The target is a short chain dehydrogenase-like proteobacteria domain-containing protein from Erythrobacteraceae.

Target sequence: MAEVYSIDDLPAVPLDAAAAFQESHLQPIRDLLSGDAAALVVVLPPAPKDHDDWRRAIARDLGRAFAPKRVNVIARGSDRATGKLVEYLGGAPGITGQYLPTHD

Starting antibody Fv, numbered sequentially along each chain: VH: QVQLVQSGAEVKKPGASVKVSCKASGYGFILHPISWVRQAPGQGIEWMGWIYPLYATTNYAQKVQGRVTMTTDRSTSTAYMDLRSLRSDDTAVYYCARDHGAFVPSKPGYFAMVVWGQGTTVTVSS VL: DVVMTQSPLSLPVTLGQPASISCRSSQSLLHSNGNTYLNWFQQRPGQSPRRLIYKASNRASGVPDRFSGSGSGTDFTLKISRVEAEDVGFYYCMQNLQAPLTFGGGTKVEIK

A model of the two together, with the target as the first chain:
Amino acid sequence: MAEVYSIDDLPAVPLDAAAAFQESHLQPIRDLLSGDAAALVVVLPPAPKDHDDWRRAIARDLGRAFAPKRVNVIARGSDRATGKLVEYLGGAPGITGQYLPTHD
Amino acid sequence: QVQLVQSGAEVKKPGASVKVSCKASGYGFILHPISWVRQAPGQGIEWMGWIYPLYATTNYAQKVQGRVTMTTDRSTSTAYMDLRSLRSDDTAVYYCARDHGAFVPSKPGYFAMVVWGQGTTVTVSS
Amino acid sequence: DVVMTQSPLSLPVTLGQPASISCRSSQSLLHSNGNTYLNWFQQRPGQSPRRLIYKASNRASGVPDRFSGSGSGTDFTLKISRVEAEDVGFYYCMQNLQAPLTFGGGTKVEIK
Repeated sequence: MAEVYSIDDLPAVPLDAAAAFQESHLQPIRDLLSGDAAALVVVLPPAPKDHDDWRRAIARDLGRAFAPKRVNVIARGSDRATGKLVEYLGGAPGITGQYLPTHD
Repeated sequence: QVQLVQSGAEVKKPGASVKVSCKASGYGFILHPISWVRQAPGQGIEWMGWIYPLYATTNYAQKVQGRVTMTTDRSTSTAYMDLRSLRSDDTAVYYCARDHGAFVPSKPGYFAMVVWGQGTTVTVSS
Repeated sequence: DVVMTQSPLSLPVTLGQPASISCRSSQSLLHSNGNTYLNWFQQRPGQSPRRLIYKASNRASGVPDRFSGSGSGTDFTLKISRVEAEDVGFYYCMQNLQAPLTFGGGTKVEIK
């Protein structure tokens, strides 16, 4: 099973969302990844496409910083689609550093 | 935003069962555990257990182990707590609660119970 | 199980004056990660509990700054710097270091 770090809300403006992520959520993610977890899925709230760049950058940086642990980031969709994607990423050796939207 | 709405009050006889519902909205239901607690009249608060809907994993307090079943229905975003073989000392207000924000079930400090349902009064009398 | 002991059981207060509630745990609530897993909840009459303080000293979102938490290890204090009429109700400490999650017996705050 992968561990899941879920964030309910971030600011609507991409610069503010990226700043809020770094300030409020990055250290808890580091703490989790410094422990026993072998894989983590970070679930971000839905957002327009103008958030994609900072989200992809964070996913790549987390994947690199914590290798060989796998760290992937997804945008939350429906519970069904989100659940399938979390289970897939938890069981997918070699997949790390990705930012994936859910499809439903 | 995040909201938990519970089913209405119940009156039961000893030996019966009760099933309390807790409908969630405003967040990714499967991503966060739901804790159940109860508060007997004039008493403090007692934790009963939690369920994590993503993996359907549960942890029950020893005092109610064997009499409680916690389940979820993803299609309705609803958690359930079923308490069997009711006794008069099960009379209480039952609450569901969720941690707010980021949640990691394997670490200490989760189940901080940030968002609470309105409570469901269960009365067990003969 | 971690036993949580609160005092006083009843705390009559005067509006505008400070109030203080104590909580003691049967074992340290300090984790090796440096965090102390002690929470304070407020339950107003007829309402569900509301979290005031987490990790011993951090105010939850939307909680007025007249509420503060302090302490470490096994001894903790909730302070209200200037009591308001809306602060009437029960206050509970709770540890979430380990299961089972355990609460203090509660402190009733009421206006003199």

Every structure and every effect on binding described here comes from computation rather than experiment.

The first step mutates F to L at position H:29 and I to E at position H:30 (H: and L: mark the heavy and light chains; target residues have no prefix). H:F29 grazes D79, and H:I30 rests against it. The variant is predicted to behave as a compromised binder, so the starting design remains the reference. H:E30 reaches G83 but lies near E87, suggesting charge repulsion, and hydrogen bonds to D8 and E3 disappear.

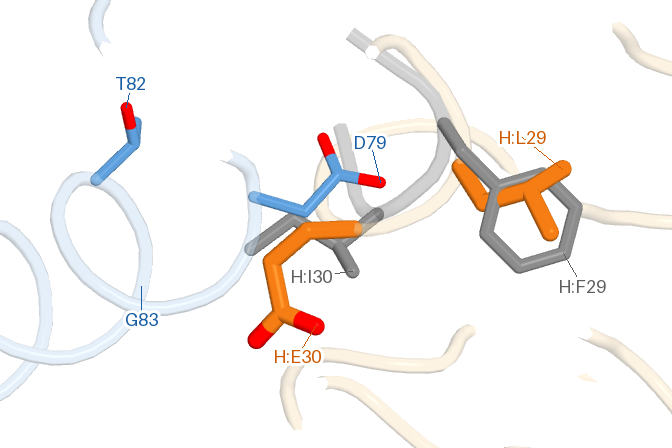
H:E30 and H:L29 beside D79, T82 and G83, with old side chains gray, new ones orange and target residues blue. These views use one predicted model apiece and draw its polar contacts as dashes; the text follows the consensus of the predictions, so the two can differ.

The second step mutates R to V at position H:98 and S to G at position H:106, replacing a salt-bridge partner of D8 and a hydrogen-bond partner of E3. Predicted affinity is similar to that of the reference, which is retained. Both bonds vanish, perhaps offset by new packing of H:F29 against D79, H:H32 against D8 and H:L54 against V86.

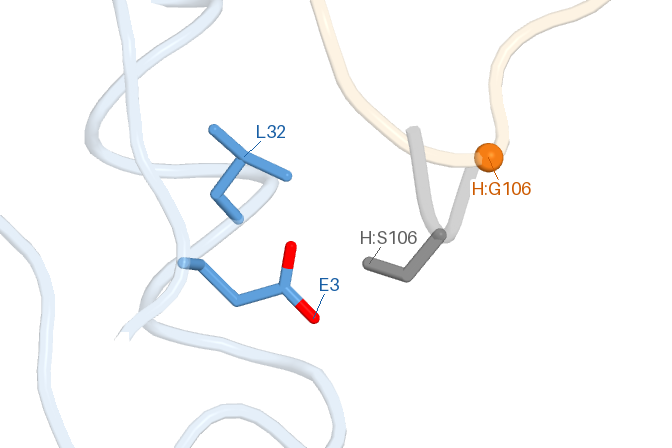
S to G at position H:106, with E3 and L32.

Next come G to E at position H:28, which skims R76 and D79, and K to M at position H:107, which leans on L32. In the model, these binding-region mutations disfavor binding. H:E28 forms a salt bridge with R76, but this apparently fails to repay looser contact at L32 and the lost contacts of H:L31 with R76 and H:H32 with D8.

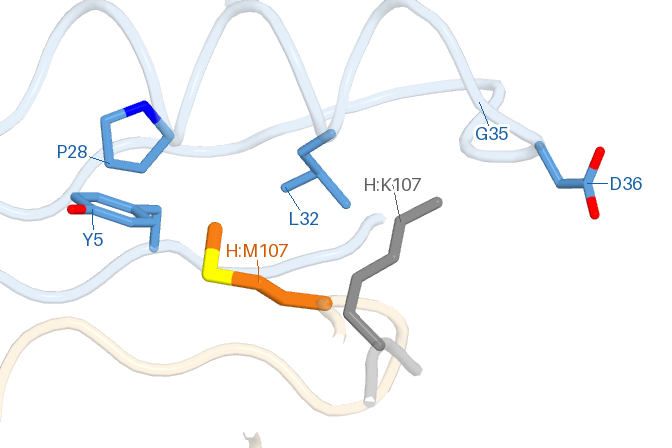
K to M at position H:107, with Y5, P28, L32, G35 and D36.

The fourth step mutates G to S at position H:109 and F to Y at position H:111, two CDR-H3 sites without stable target contact. If these mutations are made, binding is expected to be better, and the variant becomes the reference. Neither new residue engages the target steadily, but H:L54 now meets G83 and V86, and H:V104 meets E3, so the benefit is probably indirect.

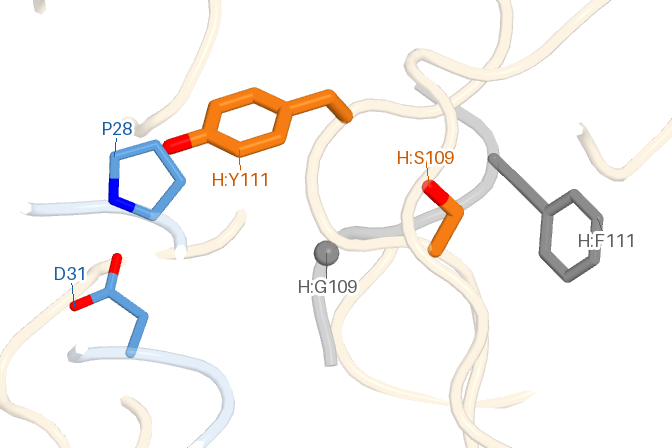
H:Y111 and H:S109 with P28 and D31, the old binder superimposed on the new pose.

The fifth step mutates L to K at position H:31, nestled against S6, V43 and T82, and Y to F at position H:52, which brushes V4. The variant is modelled as a severely compromised binder. It cannot be placed reliably on the target, so its contacts are unknown; one plausible cause is the cost of burying a charge beside nonpolar V43.

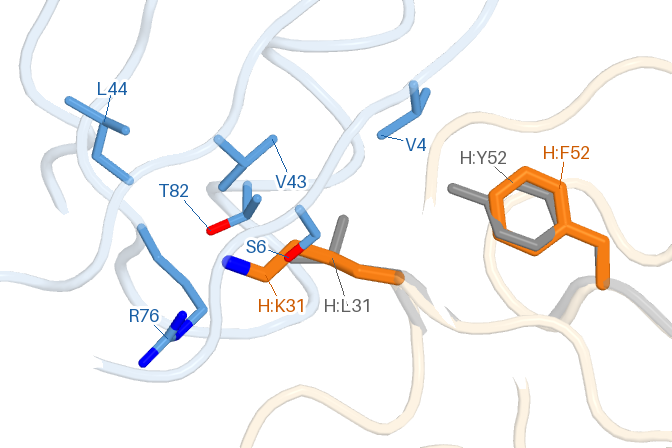
H:K31 and H:F52 laid onto the earlier pose, with V4, S6, V43, R76 and T82.

The sixth step pairs F to E at position H:29, marginally in contact with D79, and Y to F at position L:37, which has no steady partner. Computed affinity is lower than the reference's. The backbones of H:E29 and H:G28 hydrogen-bond to D79, and H:Y27 gains G77 and S78. These gains do not explain the decline.

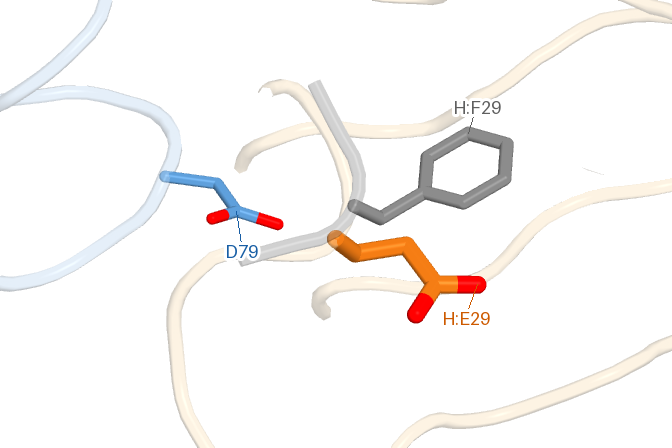
F to E at position H:29, with D79.

Three mutations follow: H to V at position H:32, Y to F at position H:52 and V to S at position H:104. The histidine hydrogen-bonds to D8, the tyrosine brushes V4, and the valine lies against E3 and L32. Together they are predicted to favor binding, and all three enter the reference. H:V32 gives up D8, but H:F52 settles against V4, H:S104 hydrogen-bonds to E3, and H:P105 also contacts E3. A small hydroxyl plausibly suits that carboxylate, although no mutation is isolated. The tolerance of H:F52 here points to lysine as the problem in the fifth step.

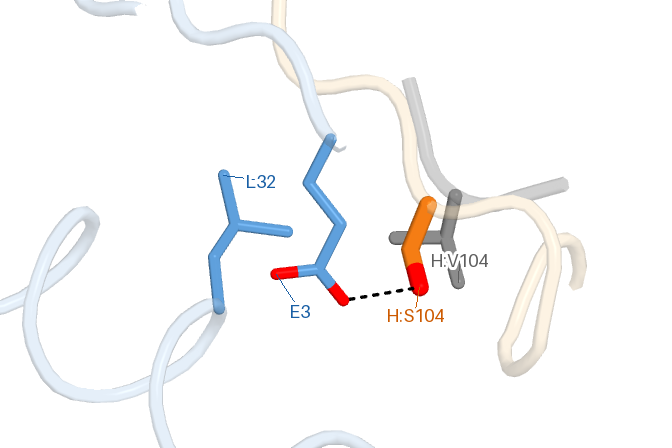
V to S at position H:104, with E3 and L32.

The eighth step mutates F to Y at position H:29, Y to Q at position H:55 and S to Y at position H:104. Beforehand, H:F29 grazes D79, H:Y55 covers M1 and hydrogen-bonds to the A2 backbone, and H:S104 bonds to E3. With these mutations, binding is expected to be much poorer. The pose shifts: H:Y29 makes a backbone bond to D79, H:Q55 holds nothing, and H:Y104 lies against E3 and Y5 without a hydrogen bond. A loosened grip on the target's N-terminus is a likely cause.

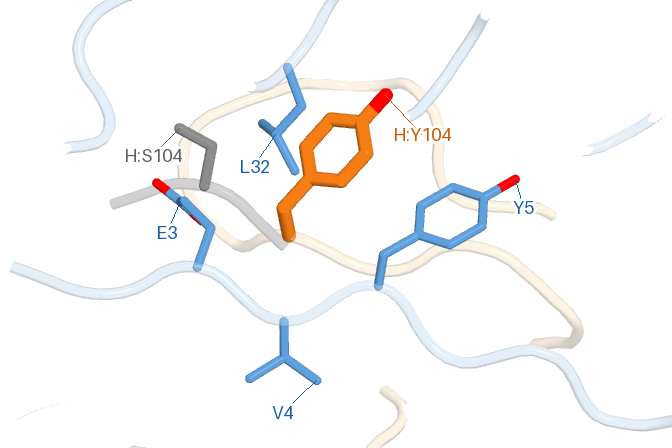
S to Y at position H:104, with E3, V4, Y5 and L32.

The ninth step mutates I to L at position H:30, which contacts D79, along with S to V at position H:104 and P to F at position H:105, both partners of E3. The variant is predicted to behave as a weaker binder. H:L30 keeps D79, H:V104 turns to Y5 and L32, and H:F105 covers M1 and E3. The cost may lie in lost polar bonds: serine's to E3, and those of L:N35 and L:K55 to D31.

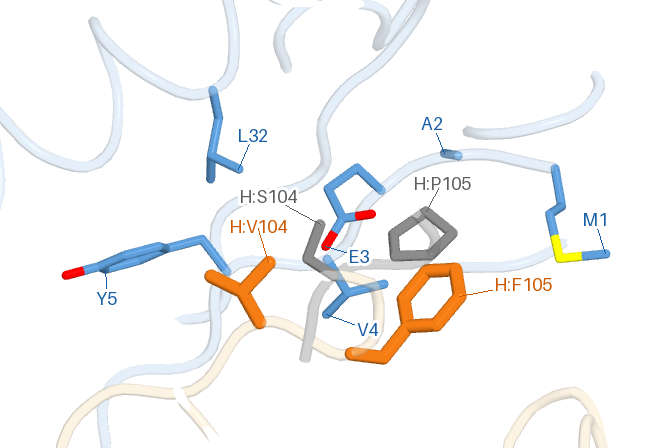
H:F105 and H:V104 with M1 through Y5 and L32, the old binder superimposed on the new pose.

The tenth step mutates A to G at position H:112 and M to L at position H:113, neither in steady contact with the target. Predicted affinity is higher, and this variant becomes the reference. The new residues also stay clear of the target, yet H:H100 gains packing with Y5, H:Y110 with D31 and H:Y111 with P28, while H:L31 loses R76. Altering the base of CDR-H3 may let the loop seat more closely.

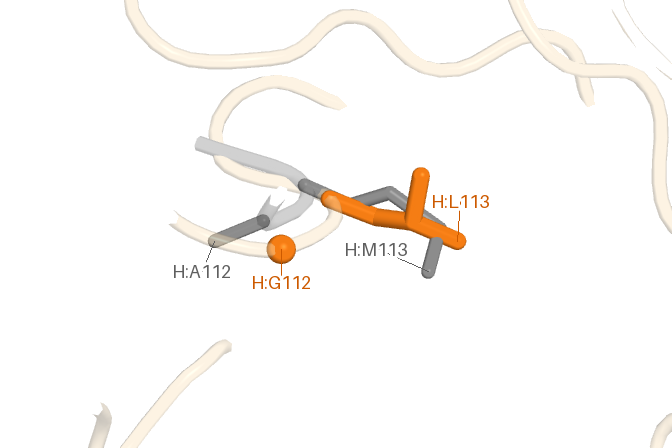
A to G at position H:112 and M to L at position H:113, with no target residue near enough to draw.

The eleventh step combines L to F at position H:31, Y to L at position H:55 and G to S at position H:101. The leucine touches S6, V43 and T82, the tyrosine holds M1 and A2, and the glycine pairs with the S6 backbone. These interface mutations are computed to disfavor binding. H:F31 adds R76 and H:S101 preserves the pairing, but H:L55, now against M1 and E87, loses the bond to A2. That loss and the broken salt bridge between H:R98 and D8 may outweigh the added packing.

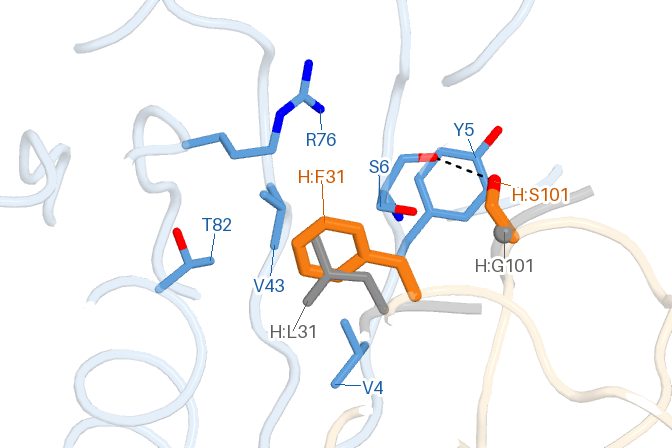
H:F31 and H:S101 with V4, Y5, S6, V43, R76 and T82.

The twelfth step mutates I to Y at position H:30, set against D79, and R to Y at position H:98, salt-bridged to D8. If both are made, binding is expected to be far poorer. H:Y30 hydrogen-bonds to the backbones of D79 and G83, while H:Y98 has no stable partner. H:H100 trades Y5 for D8, and CDR-H3 loses contacts with L32 and M1. Removing the arginine may matter more than in the second step because H:H32 is no longer there to engage D8.

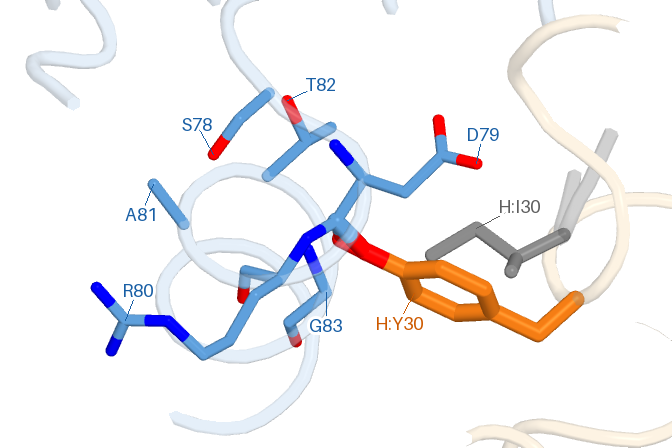
I to Y at position H:30, with S78 through G83.

Within CDR-H1, the next step mutates Y to N at position H:27, I to K at position H:30 and L to I at position H:31. H:Y27 skims D8, H:I30 contacts D79, and H:L31 meets S6, V43 and T82. The variant is modelled as a greatly compromised binder. H:N27 reaches R76, and H:K30 contacts D79 without forming a salt bridge. H:I31 misses T82 and CDR-H3 again loses contacts with L32 and M1, suggesting a poorer fit across both loops.

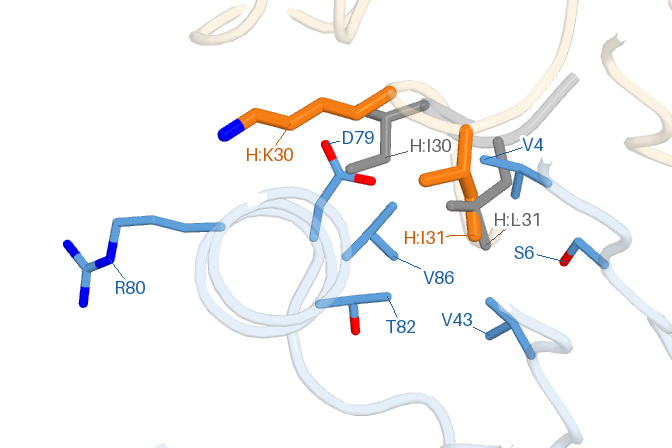
H:I31 and H:K30 with S6, V43, D79, T82 and neighboring target residues.

The fourteenth step mutates R to G at position H:98, the partner of D8, and S to E at position H:106, which lightly touches G35 and D36. Predicted affinity is much lower than the reference's. The D8 salt bridge disappears, as does that between L:K55 and D31, and H:E106 sits near D36. Repulsion between these two acids probably compounds the lost attraction.

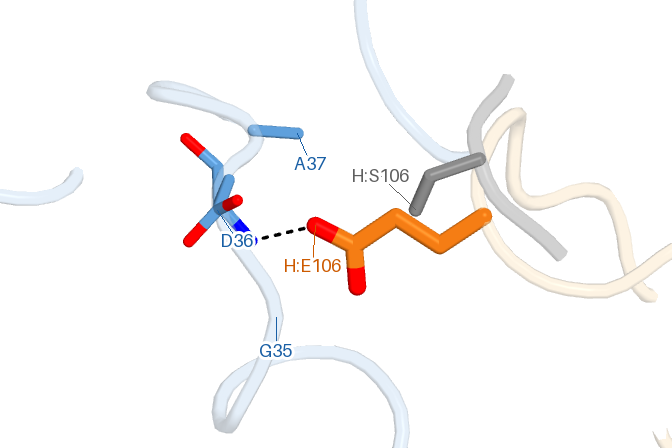
S to E at position H:106, with G35, D36 and A37.

The fifteenth step mutates Y to V at position H:27, F to N at position H:29 and F to M at position H:103. The first two sites graze D8 and D79 respectively, while H:F103 pairs backbone to backbone with V4. These mutations are predicted to disfavor binding strongly. In a shifted pose, H:V27 meets R76, H:N29 still grazes D79, and H:M103 only brushes V4 and Y5. The phenylalanine may help hold CDR-H3 in register, though the CDR-H1 mutations could also contribute.

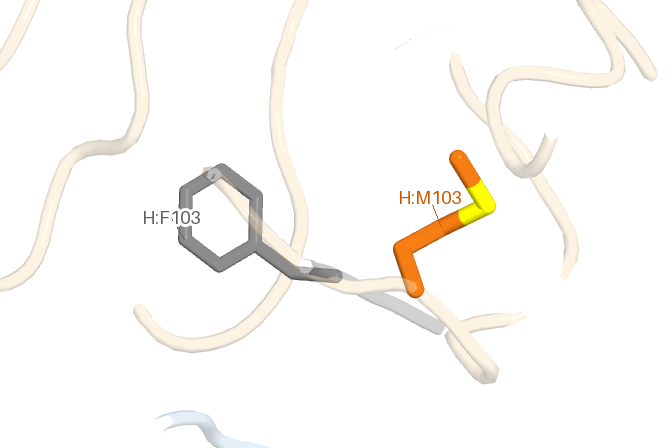
F to M at position H:103, the old binder superimposed on the new pose, with no target residue near enough to draw.

The best design is the reference from the tenth step, which also carries the mutations of the fourth and seventh. Its interface is modelled with confidence, and it is predicted to bind far better than the starting design.

Final sequence: VH: QVQLVQSGAEVKKPGASVKVSCKASGYGFILVPISWVRQAPGQGIEWMGWIFPLYATTNYAQKVQGRVTMTTDRSTSTAYMDLRSLRSDDTAVYYCARDHGAFSPSKPSYYGLVVWGQGTTVTVSS VL: DVVMTQSPLSLPVTLGQPASISCRSSQSLLHSNGNTYLNWFQQRPGQSPRRLIYKASNRASGVPDRFSGSGSGTDFTLKISRVEAEDVGFYYCMQNLQAPLTFGGGTKVEIK

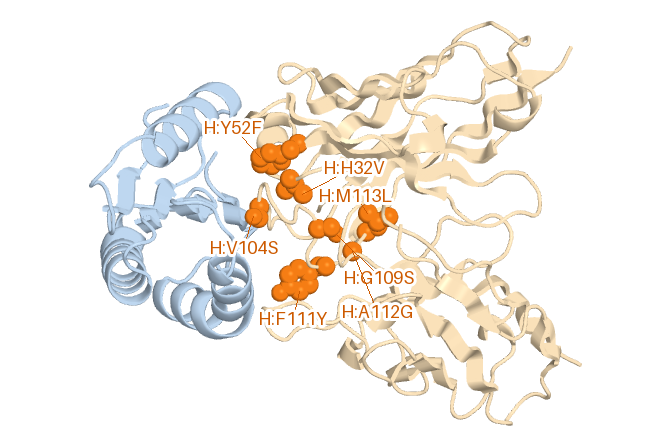
The final complex, with the target pale blue, the binder pale orange and side chains that differ from the start as orange spheres.

The predictions favor a binder that follows the target's N-terminal strand. H:G101 and H:F103 pair with the backbones of S6 and V4, H:H100 and H:A102 cover Y5, and a small hydroxyl at H:104 bonds to E3 beside H:P105. Aromatic side chains suit H:52, against V4, and H:55, where tyrosine holds both M1 and A2. Aliphatic ones suit H:30, against D79, H:31, against S6, V43 and T82, and H:54, against G83 and V86. H:Y110 and H:Y111 cover the helix bearing P28, D31 and L32, while H:R98 complements D8, and L:N35 and L:K55 complement D31. Glycine and leucine at H:112 and H:113 appear to help indirectly.

The predictions argue against acidic residues near E87 or D36, a charge or altered shape at H:31, replacing H:Y55 or H:F103, and removing H:R98 once H:H32 is gone. New bonds from CDR-H1 to D79 repeatedly accompany poorer predicted binding, so they are no sign of progress. Because every step combines mutations, these preferences for individual positions remain inferences.